Q: The target is the pentatricopeptide repeat-containing protein At4g21880, mitochondrial-like, from the 50 kb inversion clade.

Target sequence: MSIPEHEAHVLRYHIDYKYGQKHKLCFVLQVLLDPDIPNKSLNEIKSVLVSTLASHGQLSEALLVYEEIKKAGYNLEPKAVISLIEEFTQFNGELDGLLLLLKEVSDLDYWVDGCFKVIMYCIRIKNLSSAILLCKQLKDKFENDEIVMESLMMRYFL

Starting binder: EDLFDDFLDTFSFDFDDVDDDDDLFHVLFKFLFSFMLYMLALDLKEALDDGDDDDDDDEAFAELEEDITEDYEIYRKKFLEALDDDDDDDDDD

Predicted complex (target, then binder):
């Protein structure tokens, strides 16, 4: 049984990062951005890399990798972006990073979920100005989009 | 998800009775979302009362709190009225 080379690189990075070998990040990013590797195979690996960095509190590195993935024309799935937001709030990430991630959520149901998470984080860190602004944006969006309201209901109840 | 559990505990509503093509479904959604916003406003109000916050945040929140509370009260009333209207229907239709 063999593991594809790009999956092996991500697994090795995960193991090496857990044991404190941060210098491997450039190598993994080099593999992920290689134009000869099929995009379909890379999306899962990109999600794992970003999630792994965030789950170990390496929020600046996670954002760096995310931005490089975007420059290469790839986007994380909305569910993965919400998971990243949760990890940022857990590790007290900078609010600017959270707001960047929130803007990148393309699915409105996940965006609403992300907004609640970020607002509660803002309240916890006593950034009440940002909490108020986000809460107003959430309310304005909800009032102006009937289709959005139906999608949210389907997600929570069905 | 904690907000959704709070909603279920507070209103004891069985969602099996809601049809997704009904006006009741849309009122239920508006009520649920306005409830979740109202609970956020209560948390934010508590944080503002405990903090040494500035006047600008207090003013911005007061307007937001009024809007959120008003919407919550409106949709709560509309939802409860819609439930009563469905239960009180005559047999001829």
């Amino acid at each position: 049984m063999s593991i594809p080379e790009h999956e092996a690189h991500v697994l090795r990075y995960h193991i090496d990062y857990k044991y404190g070998q941060k210098h491997k990040l450039c190598f993994v990013l080099q593999v992920l951005l290689d134009p000869d590797i099929p995009n379909k195979s890379l999306n899962e690996i990109k999600s794992v890399l970003v999630s792994t960095l965030a789950s170990h509190g390496q929020l600046s590195e996670a954002l760096l990798v995310y931005e490089e993935i975007k420059k290469a024309g790839y986007n994380l799935e909305p569910k993965a972006v919400i998971s990243l937001i949760e990890e940022f709030t857990q590790f007290n990430g900078e609010l600017d990073g959270l707001l960047l991630l929130l803007k990148e959520v393309s699915d409105l149901d996940y965006w609403v979920d992300g907004c609640f998470k970020v607002i509660m984080y803002c309240i916890r860190i006593k950034n009440l100005s940002s909490a108020i602004l986000l809460c107003k944006q959430l309310k304005d969006k909800f009032e102006n989009d009937e289709i959005v309201m139906e999608s949210l209901m389907m997600r929570y109840f069905l | 998800e904690d907000l959704f559990d709070d909603f279920l505990d507070t209103f004891s509503f069985d969602f099996d009775d809601v049809d997704d093509d009904d006006d009741l479904f849309h009122v239920l959604f508006k009520f649920l979302f306005s409830f979740m916003l109202y609970m956020l406003a209560l948390d934010l109000k508590e944080a503002l009362d405990d903090g040494d916050d500035d006047d600008d945040d207090d003013e911005a929140f007061a307007e937001l709190e009024e809007d959120i509370t008003e919407d919550y009260e409106i949709y709560r009333k509309k939802f409860l009225e819609a439930l009563d209207d469905d239960d009180d229907d005559d047999d001829d239709d």

A: All structures and outcomes here are model predictions, untested by experiment.

Q: The first mutant is L48K/A60I. The binder's Leu48, in helix 2, rests against the target's Leu128, and its Ala60, in helix 3, grazes target Ile132. Does it hold on more tightly?

A: Seemingly not; its predicted grip loosens. Both replacements keep those partners, but binder Leu3 and Phe15 lose touch with target Phe116 and Phe157. Lysine may suit a greasy neighbor poorly, though neither change is isolated.

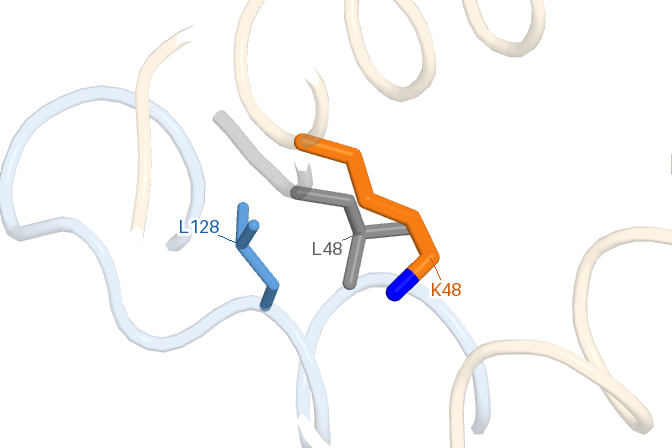
L48K beside target Leu128, with the old side chain gray, the new one orange and the target's residues blue. These views use one predicted model apiece and draw its polar contacts as dashes; the discussion ignores those that don't recur across predictions.

Q: F15I/F25R/L48I/F61A alters the binder's contacts with target Phe157, Met153, Leu128 and Ile132, respectively. Should I worry about binding?

A: Yes, it is predicted to worsen sharply, with no reliable placement on the target. Removing aromatic rings from a loop and from helices 2 and 3 together may sacrifice too much hydrophobic surface.

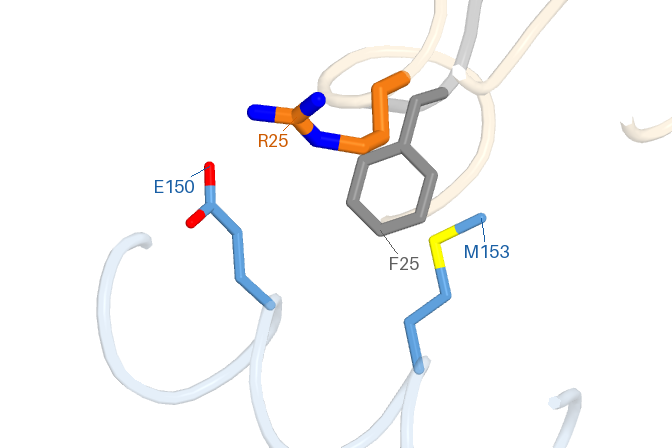
F25R near target Glu150 and Met153.

Q: In L3V/D43M/A60V/F61E, helix 1's Leu3 meets target Phe116, Asp43 brushes target Met120 and Ile123, and Ala60 and Phe61 adjoin target Ile132. Is this a stronger binder?

A: No, it is predicted to be far weaker, and its position is uncertain. A charge beside hydrophobic Ile132 is one possible cause.

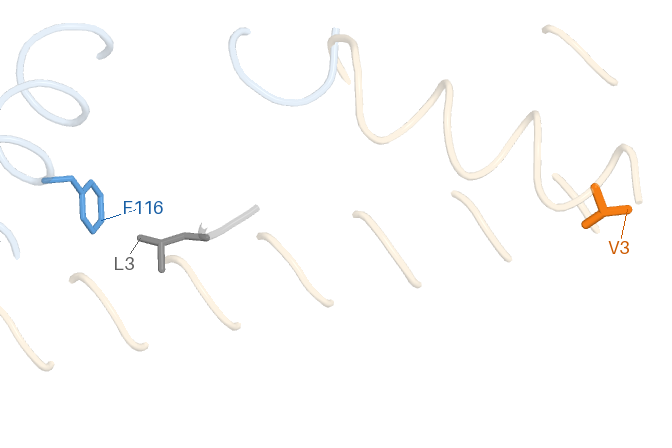
L3V near target Phe116, overlaid on the earlier pose.

Q: M36Y/A60K replaces helix 2's Met36, which lies against target Phe116, and Ala60 by target Ile132. Is the hold tighter?

A: Seemingly not; the modelled grip loosens greatly, leaving no dependable arrangement. A rigid tyrosine could crowd the interface, or lysine could be unwelcome beside Ile132.

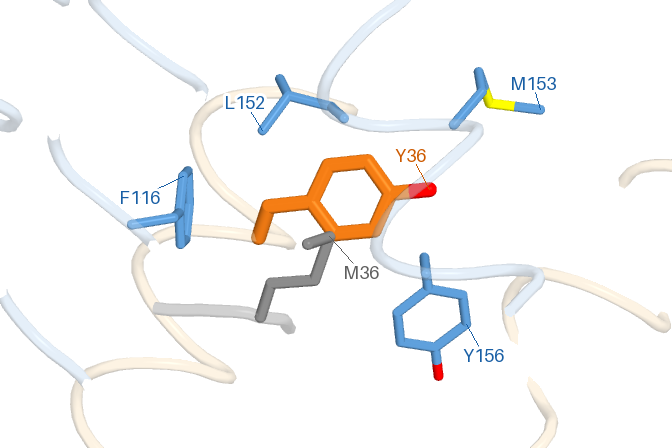
M36Y among target Phe116, Leu152, Met153 and Tyr156.

Q: A60V/L64Y enlarges Ala60 and Leu64, whose helix 3 side chain contacts target Cys135 and Lys136. Might that wreck binding?

A: Yes, a large loss is predicted, with no convincing complex. Every mutant enlarging Ala60 so far fares worse, suggesting limited room, but each carries other changes.

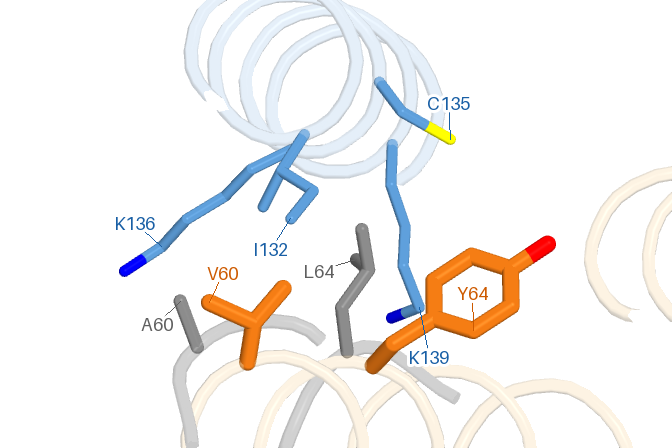
L64Y/A60V near target Ile132, Cys135, Lys136 and Lys139, overlaid on the earlier pose.

Q: In E1F/D67S, the binder's terminal Glu1 has no stable partner, and helix 3's Asp67 skims target Lys139. Is it stronger?

A: Yes, it is predicted to be stronger and becomes the incumbent. Phe1 settles against target Met120, and Ser67 hydrogen-bonds to Lys139. Binder Lys30 also gains a salt bridge to target Asp145. Extra hydrophobic cover and a well-placed hydroxyl could each help.

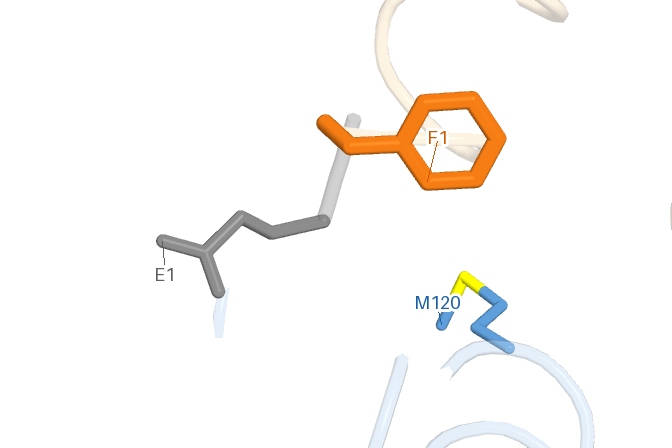
E1F beside target Met120, with the old binder overlaid on the new pose.

Q: Building on that, F29M/F33W alters helix 2. Phe29 touches target Met149 and Met153, while Phe33 sits in a target pocket including Phe116, Leu138 and Phe142. Does it hold more tightly?

A: Seemingly not; the predicted grip stays similar, so the incumbent remains. Met29 additionally reaches target Phe157, and Trp33 keeps most of the pocket, trading Ile147 for Leu152 and Met153. A larger aromatic apparently fits.

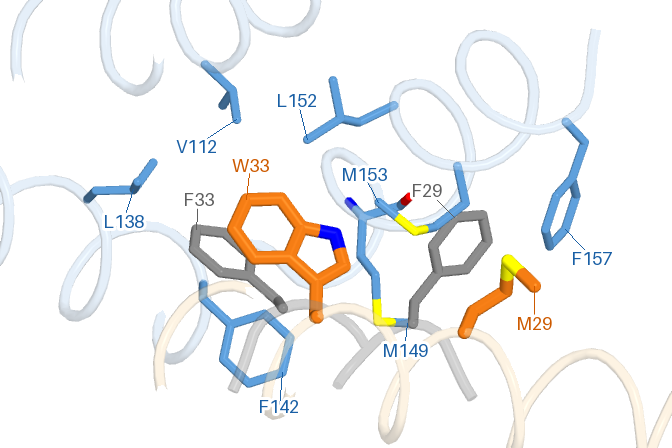
F29M/F33W among target Leu138, Phe142, Met149, Leu152, Met153 and Phe157.

Q: F33M/L48I replaces that pocket phenylalanine and the leucine against target Leu128. Should I be concerned?

A: Yes, binding is predicted to worsen. Ile48 still meets Leu128, but Met33 loses target Val112, Phe116, Leu138 and Ile147 while gaining Leu152. A slender chain probably fills the pocket less well than a ring.

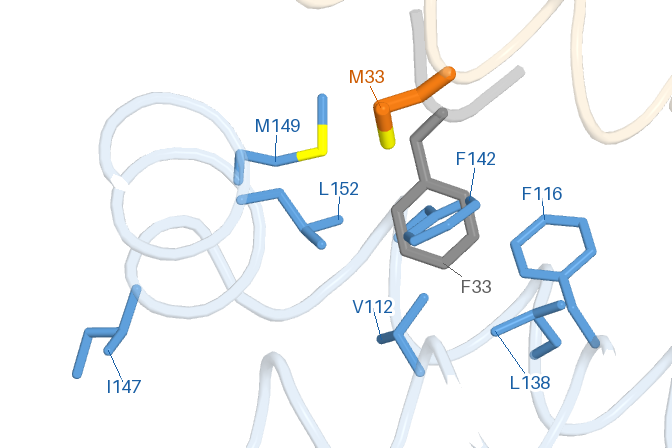
F33M by target Phe116, Leu138, Phe142, Met149 and Leu152.

Q: Consider F29L/L44T/L48Q/D57E. Phe29 adjoins the target's methionines, helix 2's Leu44 and Leu48 cover the patch around target Leu128, and helix 3's Asp57 hydrogen-bonds to target Ser129. Is it stronger?

A: No, it is expected to be much weaker, and its binding mode is unresolved. Polar side chains over that greasy patch are a plausible cause.

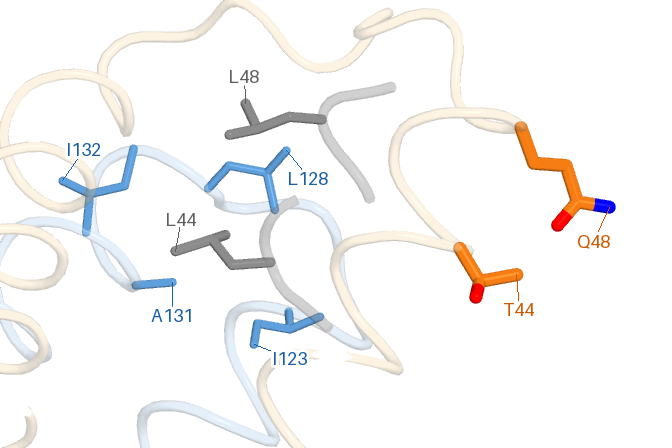
L44T/L48Q near target Ile123, Leu128, Ala131 and Ile132, overlaid on the earlier pose.

Q: In F1V/F4R/F25M/L37Y, Phe1 touches target Met120, helix 1's Phe4 target Tyr156 and Phe157, and Phe25 target Met153. Helix 2's Leu37 meets target Leu138, Lys139 and Phe142. Is the grip firmer?

A: Seemingly not; it is predicted to slacken drastically, without a trustworthy fit. Lost rings or crowding by Tyr37 could be responsible.

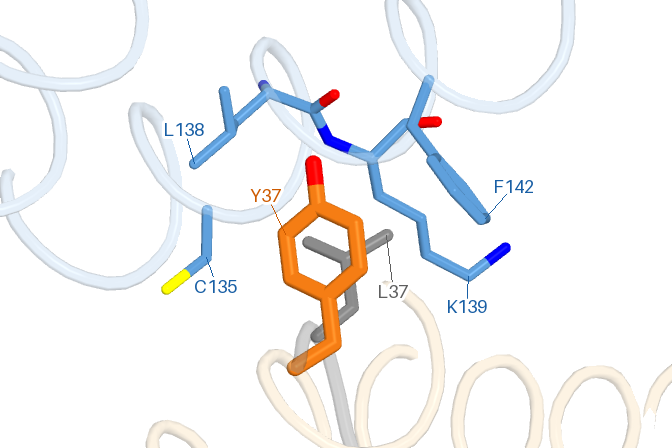
L37Y among target Cys135, Leu138, Lys139 and Phe142.

Q: F33V/L48Q again changes the binder's pocket residue and its contact with target Leu128. Could it ruin binding?

A: Yes, the predicted decline is severe, and no placement is credible. Valine probably underfills the pocket, although glutamine may also hurt.

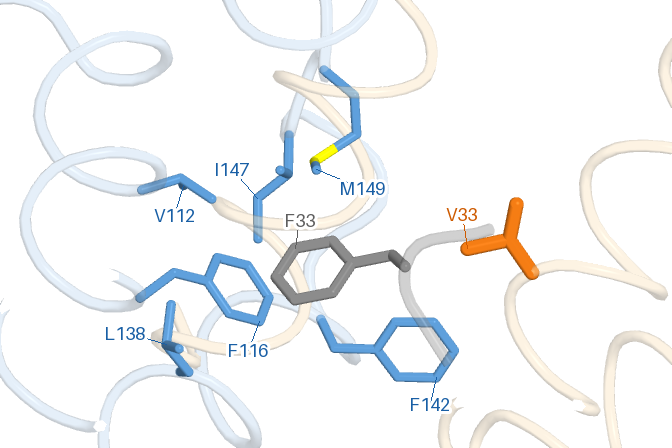
F33V near target Phe116, Leu138 and Phe142, overlaid on the earlier pose.

Q: D43E/L44M/A47V/L48V reworks the end of helix 2. Asp43 grazes target Ile123, Leu44 contacts target Ile123, Leu128, Ala131 and Ile132, and Ala47 and Leu48 touch Leu128. Is it stronger?

A: Yes, stronger by prediction, making it the incumbent. Glu43 sits more fully against Ile123, Met44 trades Ile132 for target Cys135, Val47 meets target Lys126, and Val48 only brushes Leu128. Binder Ala60 and Leu64 now cover Ile132. Together the changes may let helices 2 and 3 nest better.

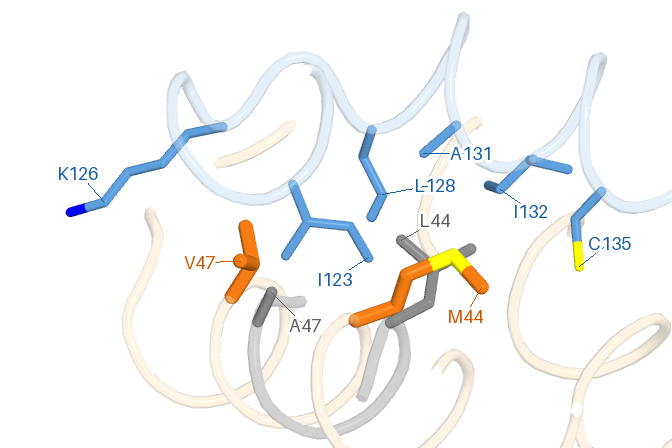
L44M/A47V among target Ile123, Lys126, Leu128, Ala131, Ile132 and Cys135.

Q: On that background comes F25L/L32I/L40I/L64Q. In helix 2, Phe25 and Leu32 touch target Met153, and Leu40 meets target Phe116, Ile119 and Met120. Leu64 covers target Ile132 and Cys135. Does it cling more tightly?

A: Seemingly not; the computed grip is far looser and the docking uncertain. Isoleucine branches near the backbone and may fit these helical sites poorly, while Gln64 puts a polar group on a hydrophobic surface.

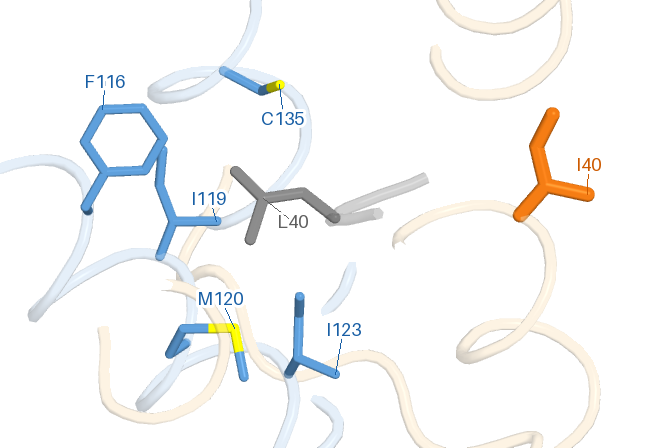
L40I near target Phe116, Ile119 and Met120, overlaid on the earlier pose.

Q: In F4D/F29M/K30H/F61V, Phe4 touches target Tyr156 and Phe157, and Phe29 target Met149 and Met153. Helix 2's Lys30 has no consistent partner, and Phe61 skims target Leu128 and Ile132. Should I worry?

A: Yes, weaker binding is predicted. His30 hydrogen-bonds to target Glu146 and Glu150, Met29 shifts toward target Met154, and Val61 sits more snugly, but Asp4 loses steady contact. Leaving the target's aromatic pair may outweigh those gains.

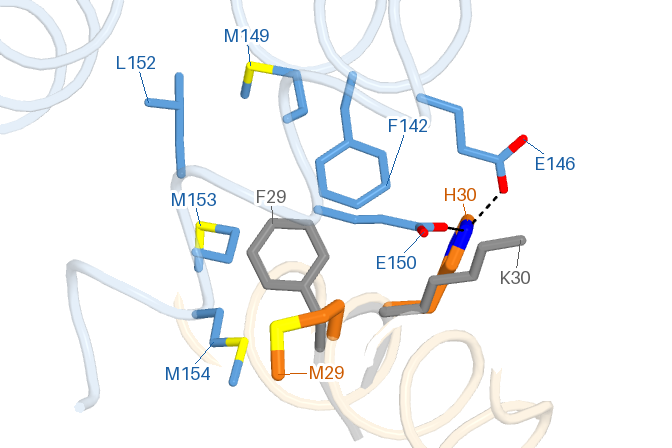
F29M/K30H near target Phe142, Glu146, Glu150, Met153 and Met154.

Q: In F25Q/F29I/M36E/K78R, Phe25 and Phe29 meet target Met153, Met36 meets target Phe116, and helix 3's Lys78 has no lasting contact. Is it stronger?

A: Yes, it is predicted to be stronger and takes over as incumbent. Gln25 keeps Met153, Ile29 adds target Leu152 and Phe157, and Arg78 stays unengaged. Glu36 retains Phe116, forms a salt bridge with target Arg155 and hydrogen-bonds to target Tyr156. That polar pairing may help, though it isn't tested alone.

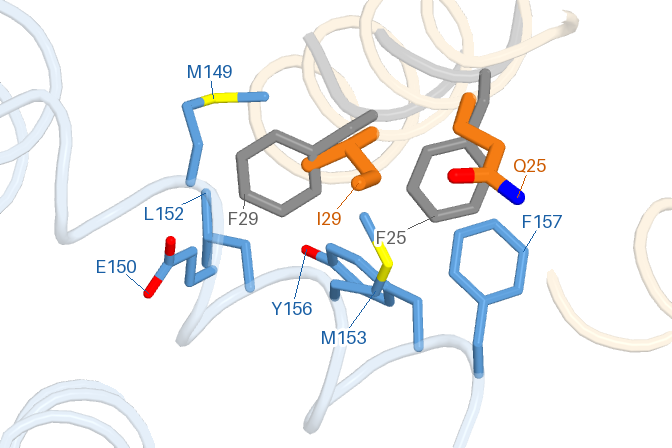
F25Q/F29I near target Met149, Leu152, Met153, Tyr156 and Phe157.

Q: L32E/F33L/F61Y/E63G alters Leu32 against target Tyr156, Phe33 in the pocket, Phe61 at the edge of target Ile132, and helix 3's unengaged Glu63. Is the hold tighter?

A: Seemingly not; the predicted grip weakens greatly, with no settled orientation. Losing the pocket ring, burying a charge or loosening a helix with glycine could each contribute.

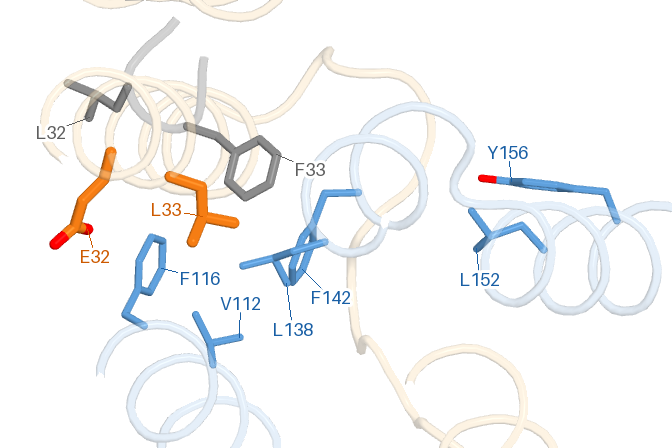
L32E/F33L near target Phe116, Leu138, Phe142, Leu152 and Tyr156.

Q: Which design is best overall?

A: The incumbent combining E1F/D67S, D43E/L44M/A47V/L48V and F25Q/F29I/M36E/K78R. It is predicted to bind far better than the start, with a confidently modelled interface.

Final sequence: FDLFDDFLDTFSFDFDDVDDDDDLQHVLIKFLFSFELYMLALEMKEVVDDGDDDDDDDEAFAELEESITEDYEIYRKRFLEALDDDDDDDDDD

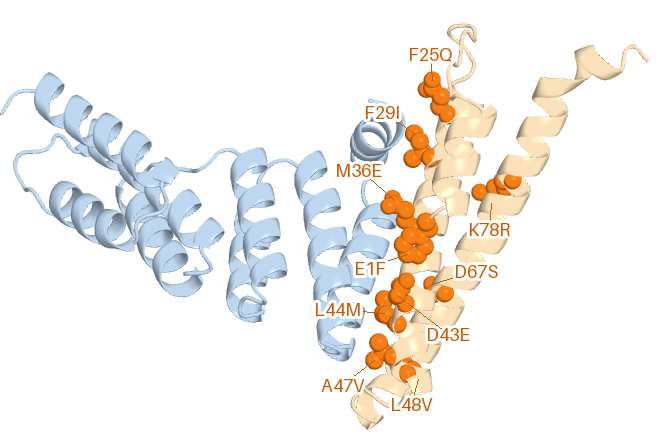
The whole final complex, with the target pale blue, the binder pale orange and side chains differing from the start as orange spheres.

Q: What does this target want from a binder?

A: The predictions favor a largely hydrophobic face on helix 2. Binder position 33 suits an aromatic ring, against target Phe116, Leu138 and Phe142. Ile29 covers the target's Met149 and Met153 region, Leu40 its Phe116, Ile119 and Met120, and Met44 its Ile123 and Leu128 patch. Binder Phe4 and Leu32 meet target Tyr156, while small Ala60 and nonpolar Leu64 cover target Ile132.

Polar groups are favored where they have partners: binder Glu36 with target Arg155 and Tyr156, Asp57 with target Ser129, and Ser67 and Asp71 with target Lys139.

The predictions argue against nonaromatic residues at 33, bulk at 60, charges at 4 or 32, and polar replacements at 44, 48 or 64. Because every mutant combines changes, each single-position preference remains an inference.